Student: The target is phosphoglucosamine mutase from the Microgenomates group, possibly just one domain of it: MPKLFGTSGIRGPADTLFTKQFCVKLGAVFGAWLTSKGREGYVAVAMDPRESSPFIKRHLLQGLAFQGWEILDEGVIPTPALTYFVKQSPAVGGGVMVTGSHIAKDLNGVKLFIDGEEVTKAHELEIEQLFNSAS

The starting design is an 82-residue minibinder: MSREEREKEAKRKVIKLFDLLDDYIDEVSKEAIYLVLKMIIFEEDPEKRIKIANELIDFLAILNPDKDAEKIKEFVEKIMKQ

A model of the two together, with the target as the first chain:
Amino acid sequence: MPKLFGTSGIRGPADTLFTKQFCVKLGAVFGAWLTSKGREGYVAVAMDPRESSPFIKRHLLQGLAFQGWEILDEGVIPTPALTYFVKQSPAVGGGVMVTGSHIAKDLNGVKLFIDGEEVTKAHELEIEQLFNSAS
Amino acid sequence: MSREEREKEAKRKVIKLFDLLDDYIDEVSKEAIYLVLKMIIFEEDPEKRIKIANELIDFLAILNPDKDAEKIKEFVEKIMKQ
């Protein structure tokens, strides 16, 4: 399998990469990873207005909730608004943005946030290892 | 320009953008769009400013039909260059 993370976040065909099972697993893995970083409370989640975004977000939320995270669903907002909310809110342990940014509309993506910043390359390696270890 | 004058100018620019977006912005949080425009206007680091502006442009381009998307892009780019 190719690498989970690309240059920025996780991107791919909305209907083949972002299956229900993939999204639930990704949400659960990110939730577990946030816990391993000592975070608790809420995960703020948001999406861009792409047609595929609600399905992806819904199933990411299922995975996060399975790991015991409360959800702050911010709806359809731009990425900088989400990063602001994560940074400004002590009760928020992390953030998830469903966005394809500028890519083709049949693609989509997921960006993951901690401390008001997108996860670093070192964080991505940790998350990817957890993802590959999980069934 | 004083901080107070910059804030007044920022508010005028936000009002103009909301007038342009009126038909589309009901699908999204007006507070979130206002927040991002303020972030662009008050961000002093040019590289961070460009990043924030591009993220807003990408978001609005998905939301708006082809005819209006270019007007919105030009407006955001104009704000970014101040």

Where do they meet?

Tutor: The site spans the target's loop residues Asp48 to Arg50, Val76 to Pro78, Ser101 and His102, plus helical Thr79, Pro80, Ala81 and Tyr84. The binder faces it with helix 2, including Ala32, Leu35, Val36 and Met39, and helix 3, including Ile52 through Leu63. All structures and binding effects here are predicted, not measured.

Student: What happens with V36I and D58G?

Tutor: The variant ranks far worse. Ile36 keeps valine's contacts with target Pro78, Pro80 and Ala81, but Gly58 gives up target Ser101 and His102. Binder Glu55 gains a salt bridge to target Lys111, while Glu55, Leu56 and Ile62 each lose some packing. The larger isoleucine may shift the helices, though neither mutation is isolated.

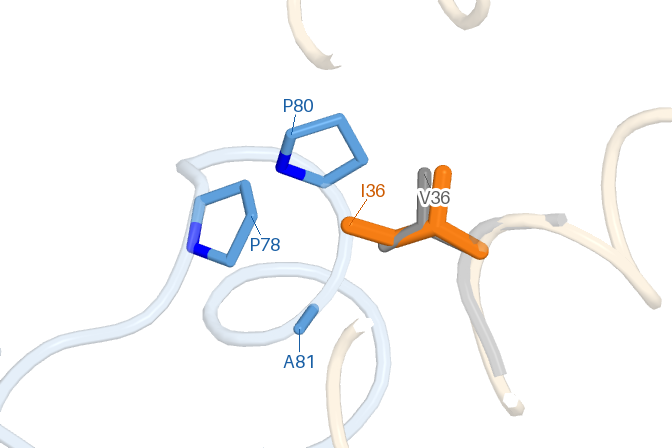
V36I beside target Pro78, Pro80 and Ala81, with the old side chain gray, the new one orange and target residues blue. Each close-up shows one of several predicted models, with close polar atoms joined by dashes; the discussion ignores those that don't recur across predictions.

Student: How about M39H with I62L?

Tutor: That ranks worse. Histidine at 39 trades target Pro80 for Tyr84, while Leu62 meets the same target residues as isoleucine, Asp48 to Arg50. Binder Leu35 and Leu56 lose target Ala81 and Pro78, respectively, suggesting looser hydrophobic packing.

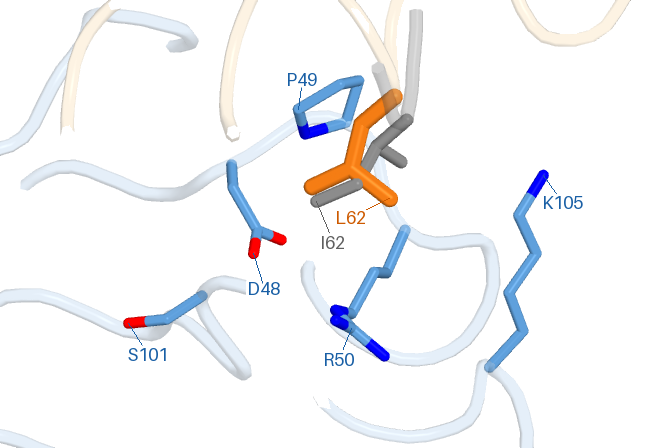
I62L near target Asp48, Pro49 and Arg50.

Student: And S29T with I33V, both in helix 2?

Tutor: This variant ranks better and becomes the working design. Ser29 only grazes target Val76, whereas Thr29 hydrogen-bonds to its backbone. Position 33 still just brushes target Pro78, and binder Ile62 loses target Asp48. Threonine's branch may hold the hydroxyl in place, but Val33 could also contribute.

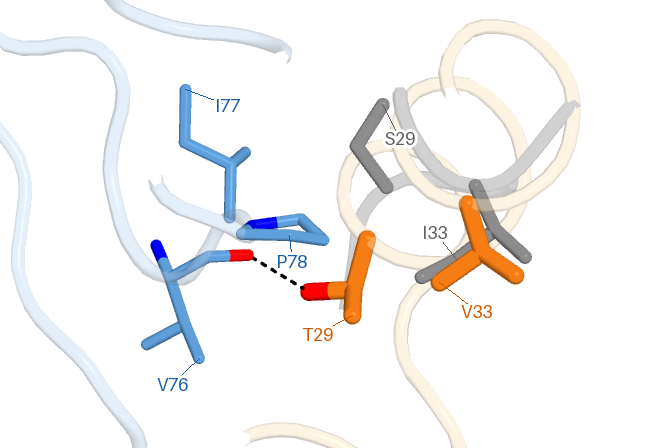
S29T and I33V beside target Val76, Ile77 and Pro78.

Student: What do L56W and D58R do?

Tutor: They rank far worse, and the binder cannot be placed reliably. Leu56 normally rests against target Pro78, and Asp58 against target Ser101 and His102. Both replacements are much larger, so crowding is plausible.

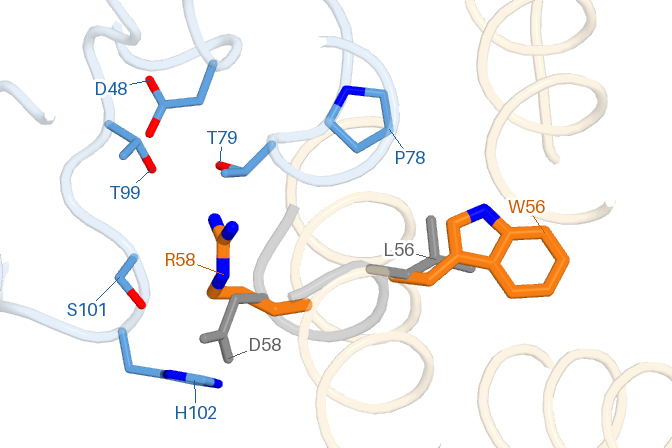
D58R and L56W near target Pro78, Ser101 and His102.

Student: What about T29N and I62Q?

Tutor: A weaker binder is expected. Asn29 preserves the hydrogen bond to target Val76. Gln62 keeps target Pro49, exchanges Arg50 for Asp48, and hydrogen-bonds to the target's Ser101 backbone. That bond may not repay the loss of isoleucine's nonpolar surface.

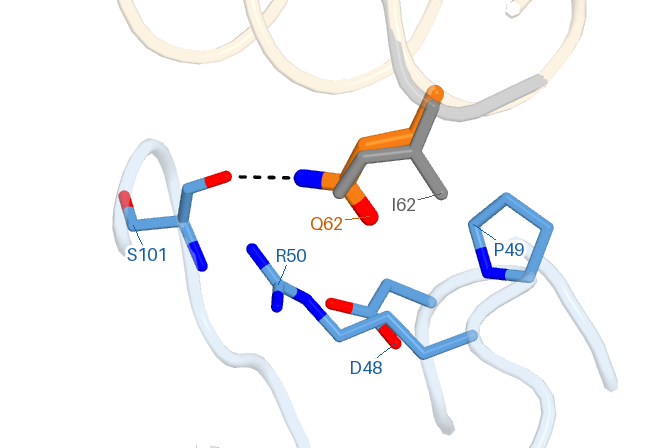
I62Q near target Asp48, Pro49, Arg50 and Ser101.

Student: And L35F with I62K?

Tutor: The pair ranks worse. Phe35 keeps target Tyr84 but loses leucine's contact with Ala81. Lys62 retains isoleucine's contacts and forms a salt bridge with target Asp48, yet sits near the target's positive Arg50. Repulsion may offset the attraction.

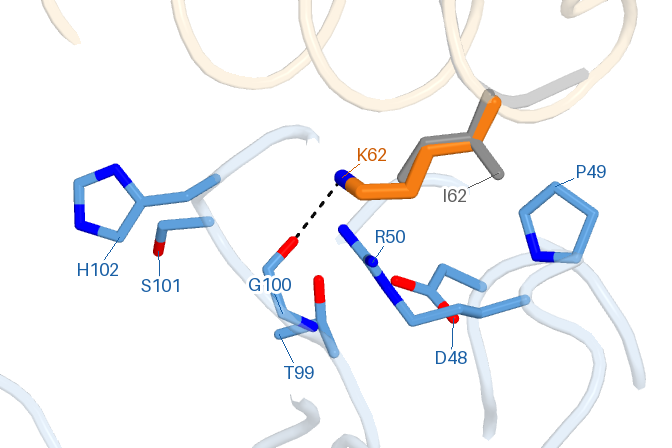
I62K near target Asp48, Pro49 and Arg50.

Student: How do V36A and F59Q fare?

Tutor: They rank far worse, with no dependable binding arrangement. In the working design, Val36 covers target Pro78, Pro80 and Ala81, and Phe59 spans target Asp48, Pro49 and Val76 to Pro78. Shrinking one and making the other polar probably strips away central hydrophobic packing.

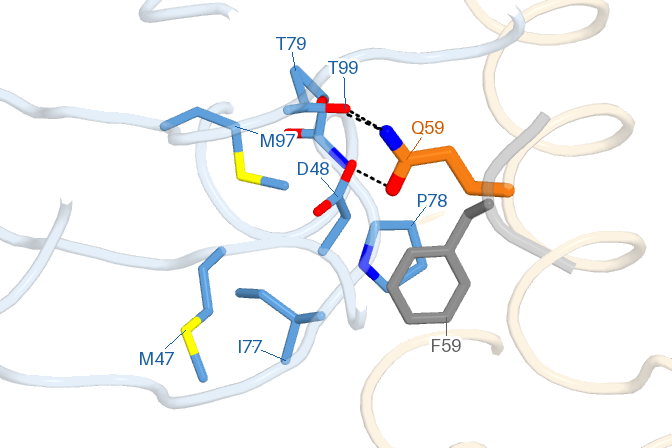
F59Q near target Asp48, Ile77 and Pro78.

Student: What about F59W with I62H?

Tutor: This is expected to be a much weaker binder. Trp59 keeps phenylalanine's contacts and hydrogen-bonds to the target's Ile77 backbone. His62 keeps target Pro49 and hydrogen-bonds to target Arg50 and the Ser101 backbone, while binder Asp58 also bonds to Ser101. The contacts don't explain the drop, though burying polar groups costs them their bonds to water.

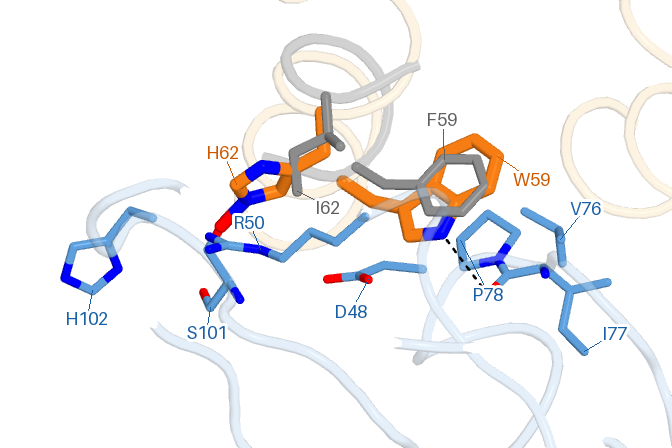
F59W and I62H near target Arg50, Ile77 and Ser101.

Student: And D58G with L63Y?

Tutor: The ranking is about the same, so the working design stays. Gly58 only skims target Ser101 and His102, and Tyr63 meets target Pro49 as leucine does. Binder Thr29 gains packing with target Val76, binder Asn54 a backbone hydrogen bond with target His102, and binder Glu55 the salt bridge to target Lys111. Asp58 seems dispensable here, which casts suspicion on V36I in the earlier pairing.

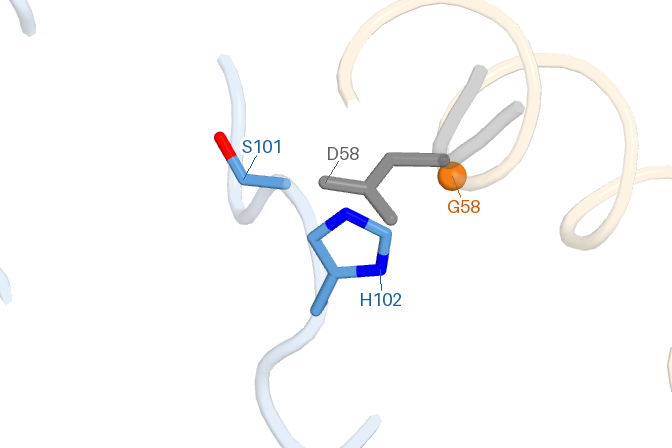
D58G beside target Ser101 and His102.

Student: What comes of T29Y and D58H?

Tutor: The variant ranks far worse. Tyr29 leans on target Val76 without threonine's hydrogen bond, while His58 keeps aspartate's contacts. Binder Leu56 loses target Pro78, and target Asp48 passes from binder Phe59 to Ile62. Glu55 gains its salt bridge, but the added bulk may unseat the helices.

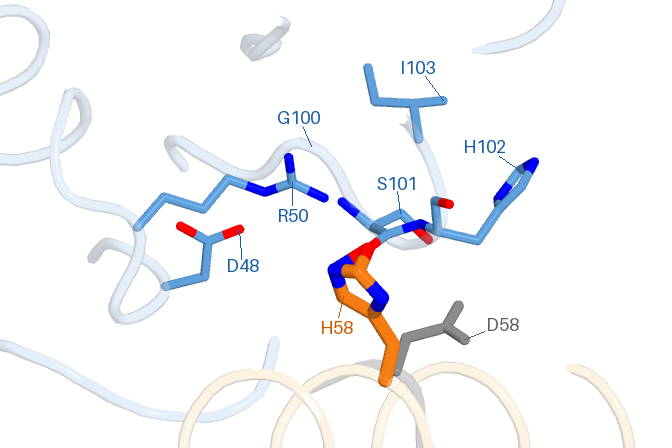
D58H near target Ser101 and His102.

Student: How about L35F with E55V?

Tutor: That ranks far worse, and the binder's position becomes uncertain. Leu35 ordinarily contacts target Ala81 and Tyr84, and Glu55 lies along target Thr79 and Pro80. A rigid ring and a short, branched valine may fit these surfaces poorly.

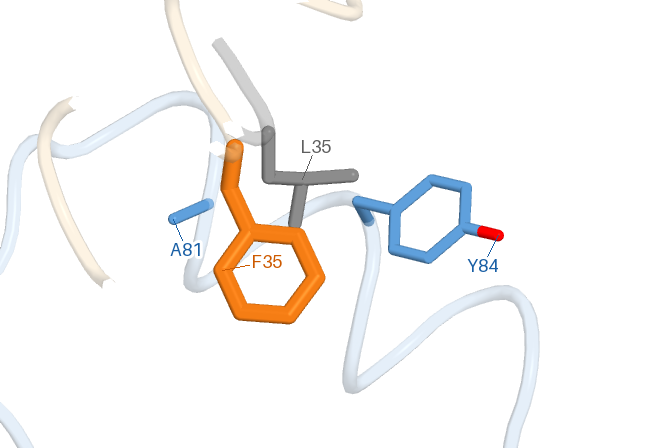
L35F beside target Ala81 and Tyr84, with the variant overlaid on the earlier design's pose.

Student: And A32V with F59Y?

Tutor: A much weaker binder is predicted. Val32 adds target Pro78 to alanine's contact with Ile77. Tyr59 loses target Asp48 and hydrogen-bonds to the target's Val76 backbone, while binder Thr29 loses its own bond there. Binder Val36 also loses target Pro78 and Ala81. Gains at binder Glu55 and Ile62 apparently cannot offset this rearrangement.

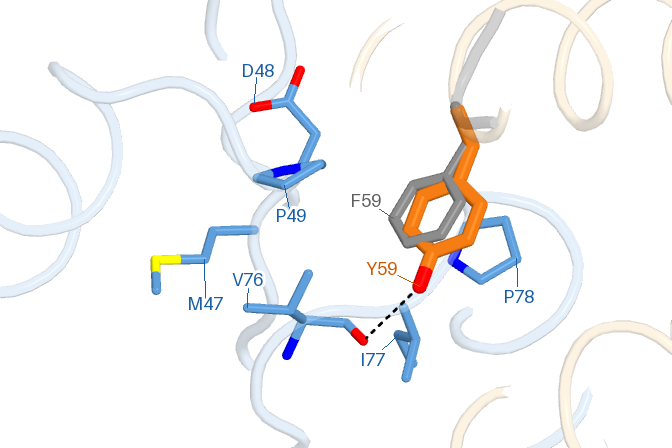
F59Y near target Asp48, Pro49 and Val76.

Student: What about V28G and L35M?

Tutor: They rank about level and are not carried forward. Gly28 gives up valine's faint contacts with target Glu74 and Ile77. Met35 keeps target Ala81 and Tyr84, and binder Val33 settles against target Pro78. Flexible methionine seems able to stand in for leucine.

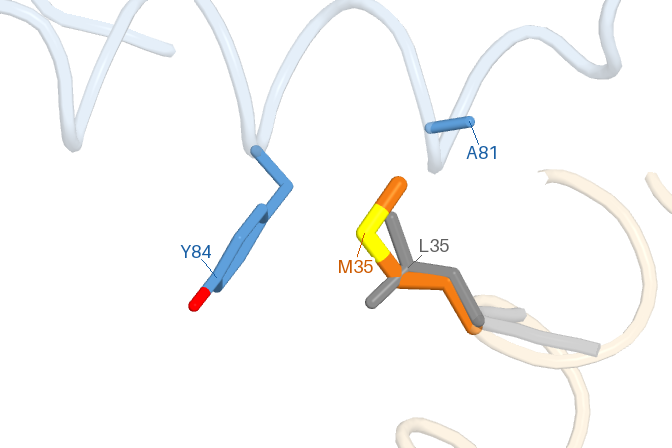
L35M beside target Ala81 and Tyr84.

Student: And I52F with D58T?

Tutor: The ranking hardly moves, and the working design is unchanged. Phe52 meets target Pro80 as isoleucine does, and Thr58 keeps target Ser101 and His102. Both positions appear to allow some variation.

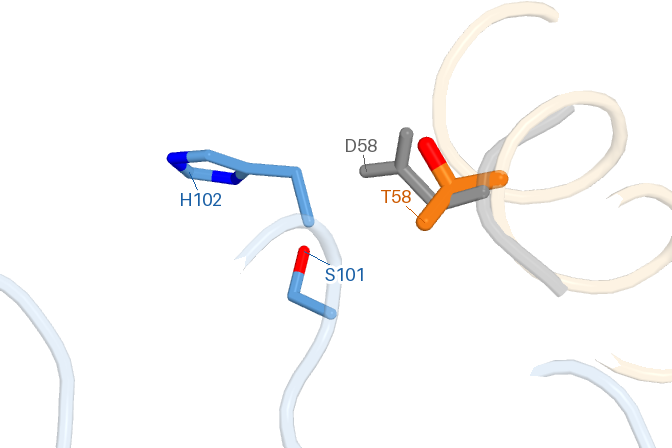
D58T beside target Ser101 and His102.

Student: What happens with A32R and F59Y?

Tutor: This variant ranks far worse. Arg32 keeps target Ile77, reaches target Phe85 and forms a salt bridge with target Glu74. Tyr59 loses target Asp48 and Pro49, although binder Ile62 picks up Asp48. Again Tyr59 bonds to the target's Val76 backbone and Thr29 lets go, suggesting that their hydroxyls compete.

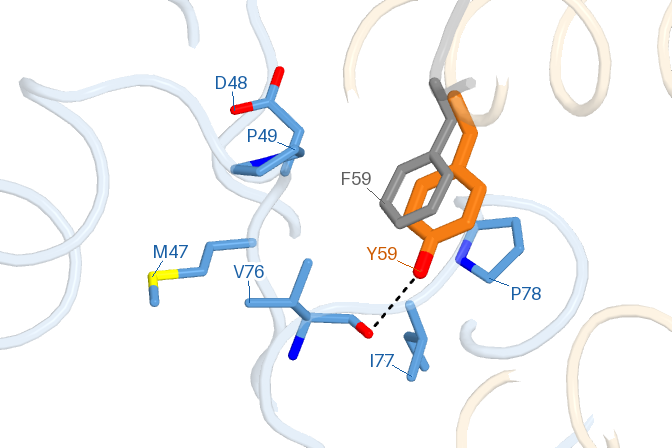
F59Y near target Pro49, Val76 and Ile77.

Student: How do V36F and E55L fare?

Tutor: They rank far worse, without a trustworthy placement. Val36 and Glu55 normally both touch target Pro80. Phenylalanine may be too large there, and leucine removes the charge that can pair with target Lys111, but their effects cannot be separated.

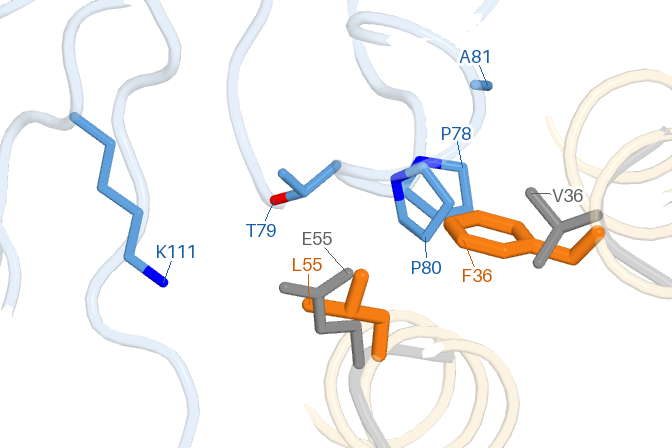
V36F and E55L near target Pro78, Pro80 and Lys111, with the variant overlaid on the earlier design's pose.

Student: And F59W with L63F?

Tutor: Expect a much weaker binder. Trp59 again hydrogen-bonds to the target's Ile77 backbone, but loses target Pro49. Phe63 keeps leucine's contact with that proline, and binder Val33 gains target Pro78. Since a ring at 63 is tolerated in the L63Y variant, tryptophan is the likelier cause.

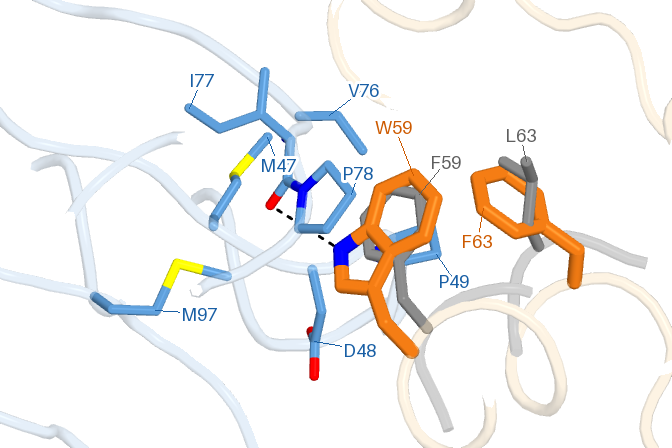
F59W and L63F near target Pro49, Ile77 and Pro78.

Student: What about V36T and A61V?

Tutor: This ranks better and becomes the working design. Thr36, shaped much like valine, keeps target Pro78 and Pro80 but loses Ala81. Position 61 makes no lasting target contact with either residue. The contacts don't explain the gain, and either mutation could be responsible.

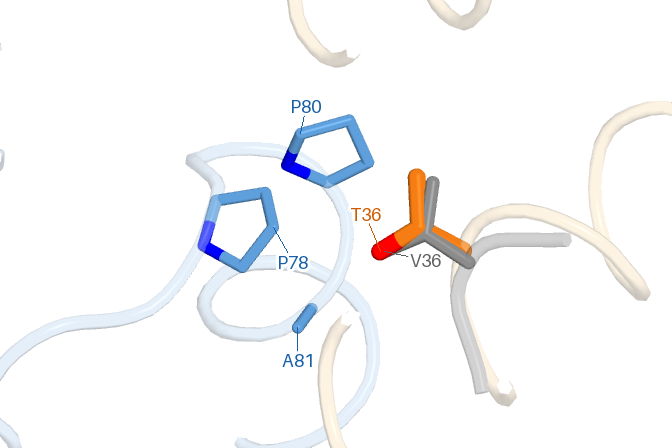
V36T beside target Pro78, Pro80 and Ala81.

Student: Which design is best overall?

Tutor: The one carrying S29T, I33V, V36T and A61V. It ranks far better than the start, and its interface is predicted with confidence: MSREEREKEAKRKVIKLFDLLDDYIDEVTKEAVYLTLKMIIFEEDPEKRIKIANELIDFLVILNPDKDAEKIKEFVEKIMKQ

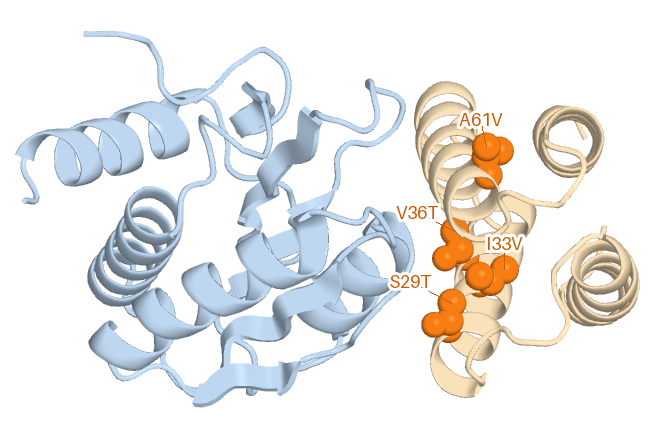
The final complex, with the target pale blue, the binder pale orange and side chains that differ from the start as orange spheres.

Student: So what does this target want from a binder?

Tutor: The predictions favor closely fitted, mostly nonpolar side chains over its prolines, though paired mutations make each preference an inference. On helix 3, they favor Phe59 spanning target Pro49 and Val76 to Pro78, Ile62 against target Pro49 and Arg50, and Leu56 and Glu55 along target Pro78 to Pro80. Every variant replacing any of these ranks lower.

On helix 2, they favor Thr29 bonding to the target's Val76 backbone, a small Ala32 against target Ile77, leucine or methionine at 35 against target Ala81 and Tyr84, and a valine-sized residue such as threonine at 36, with Met39 covering target Pro80. Binder positions 28, 52, 58 and 63 accept some changes.

They disfavor added bulk at 29, 32, 36 and 56, larger or more polar residues at 59, and trading fitted packing for extra hydrogen bonds or salt bridges.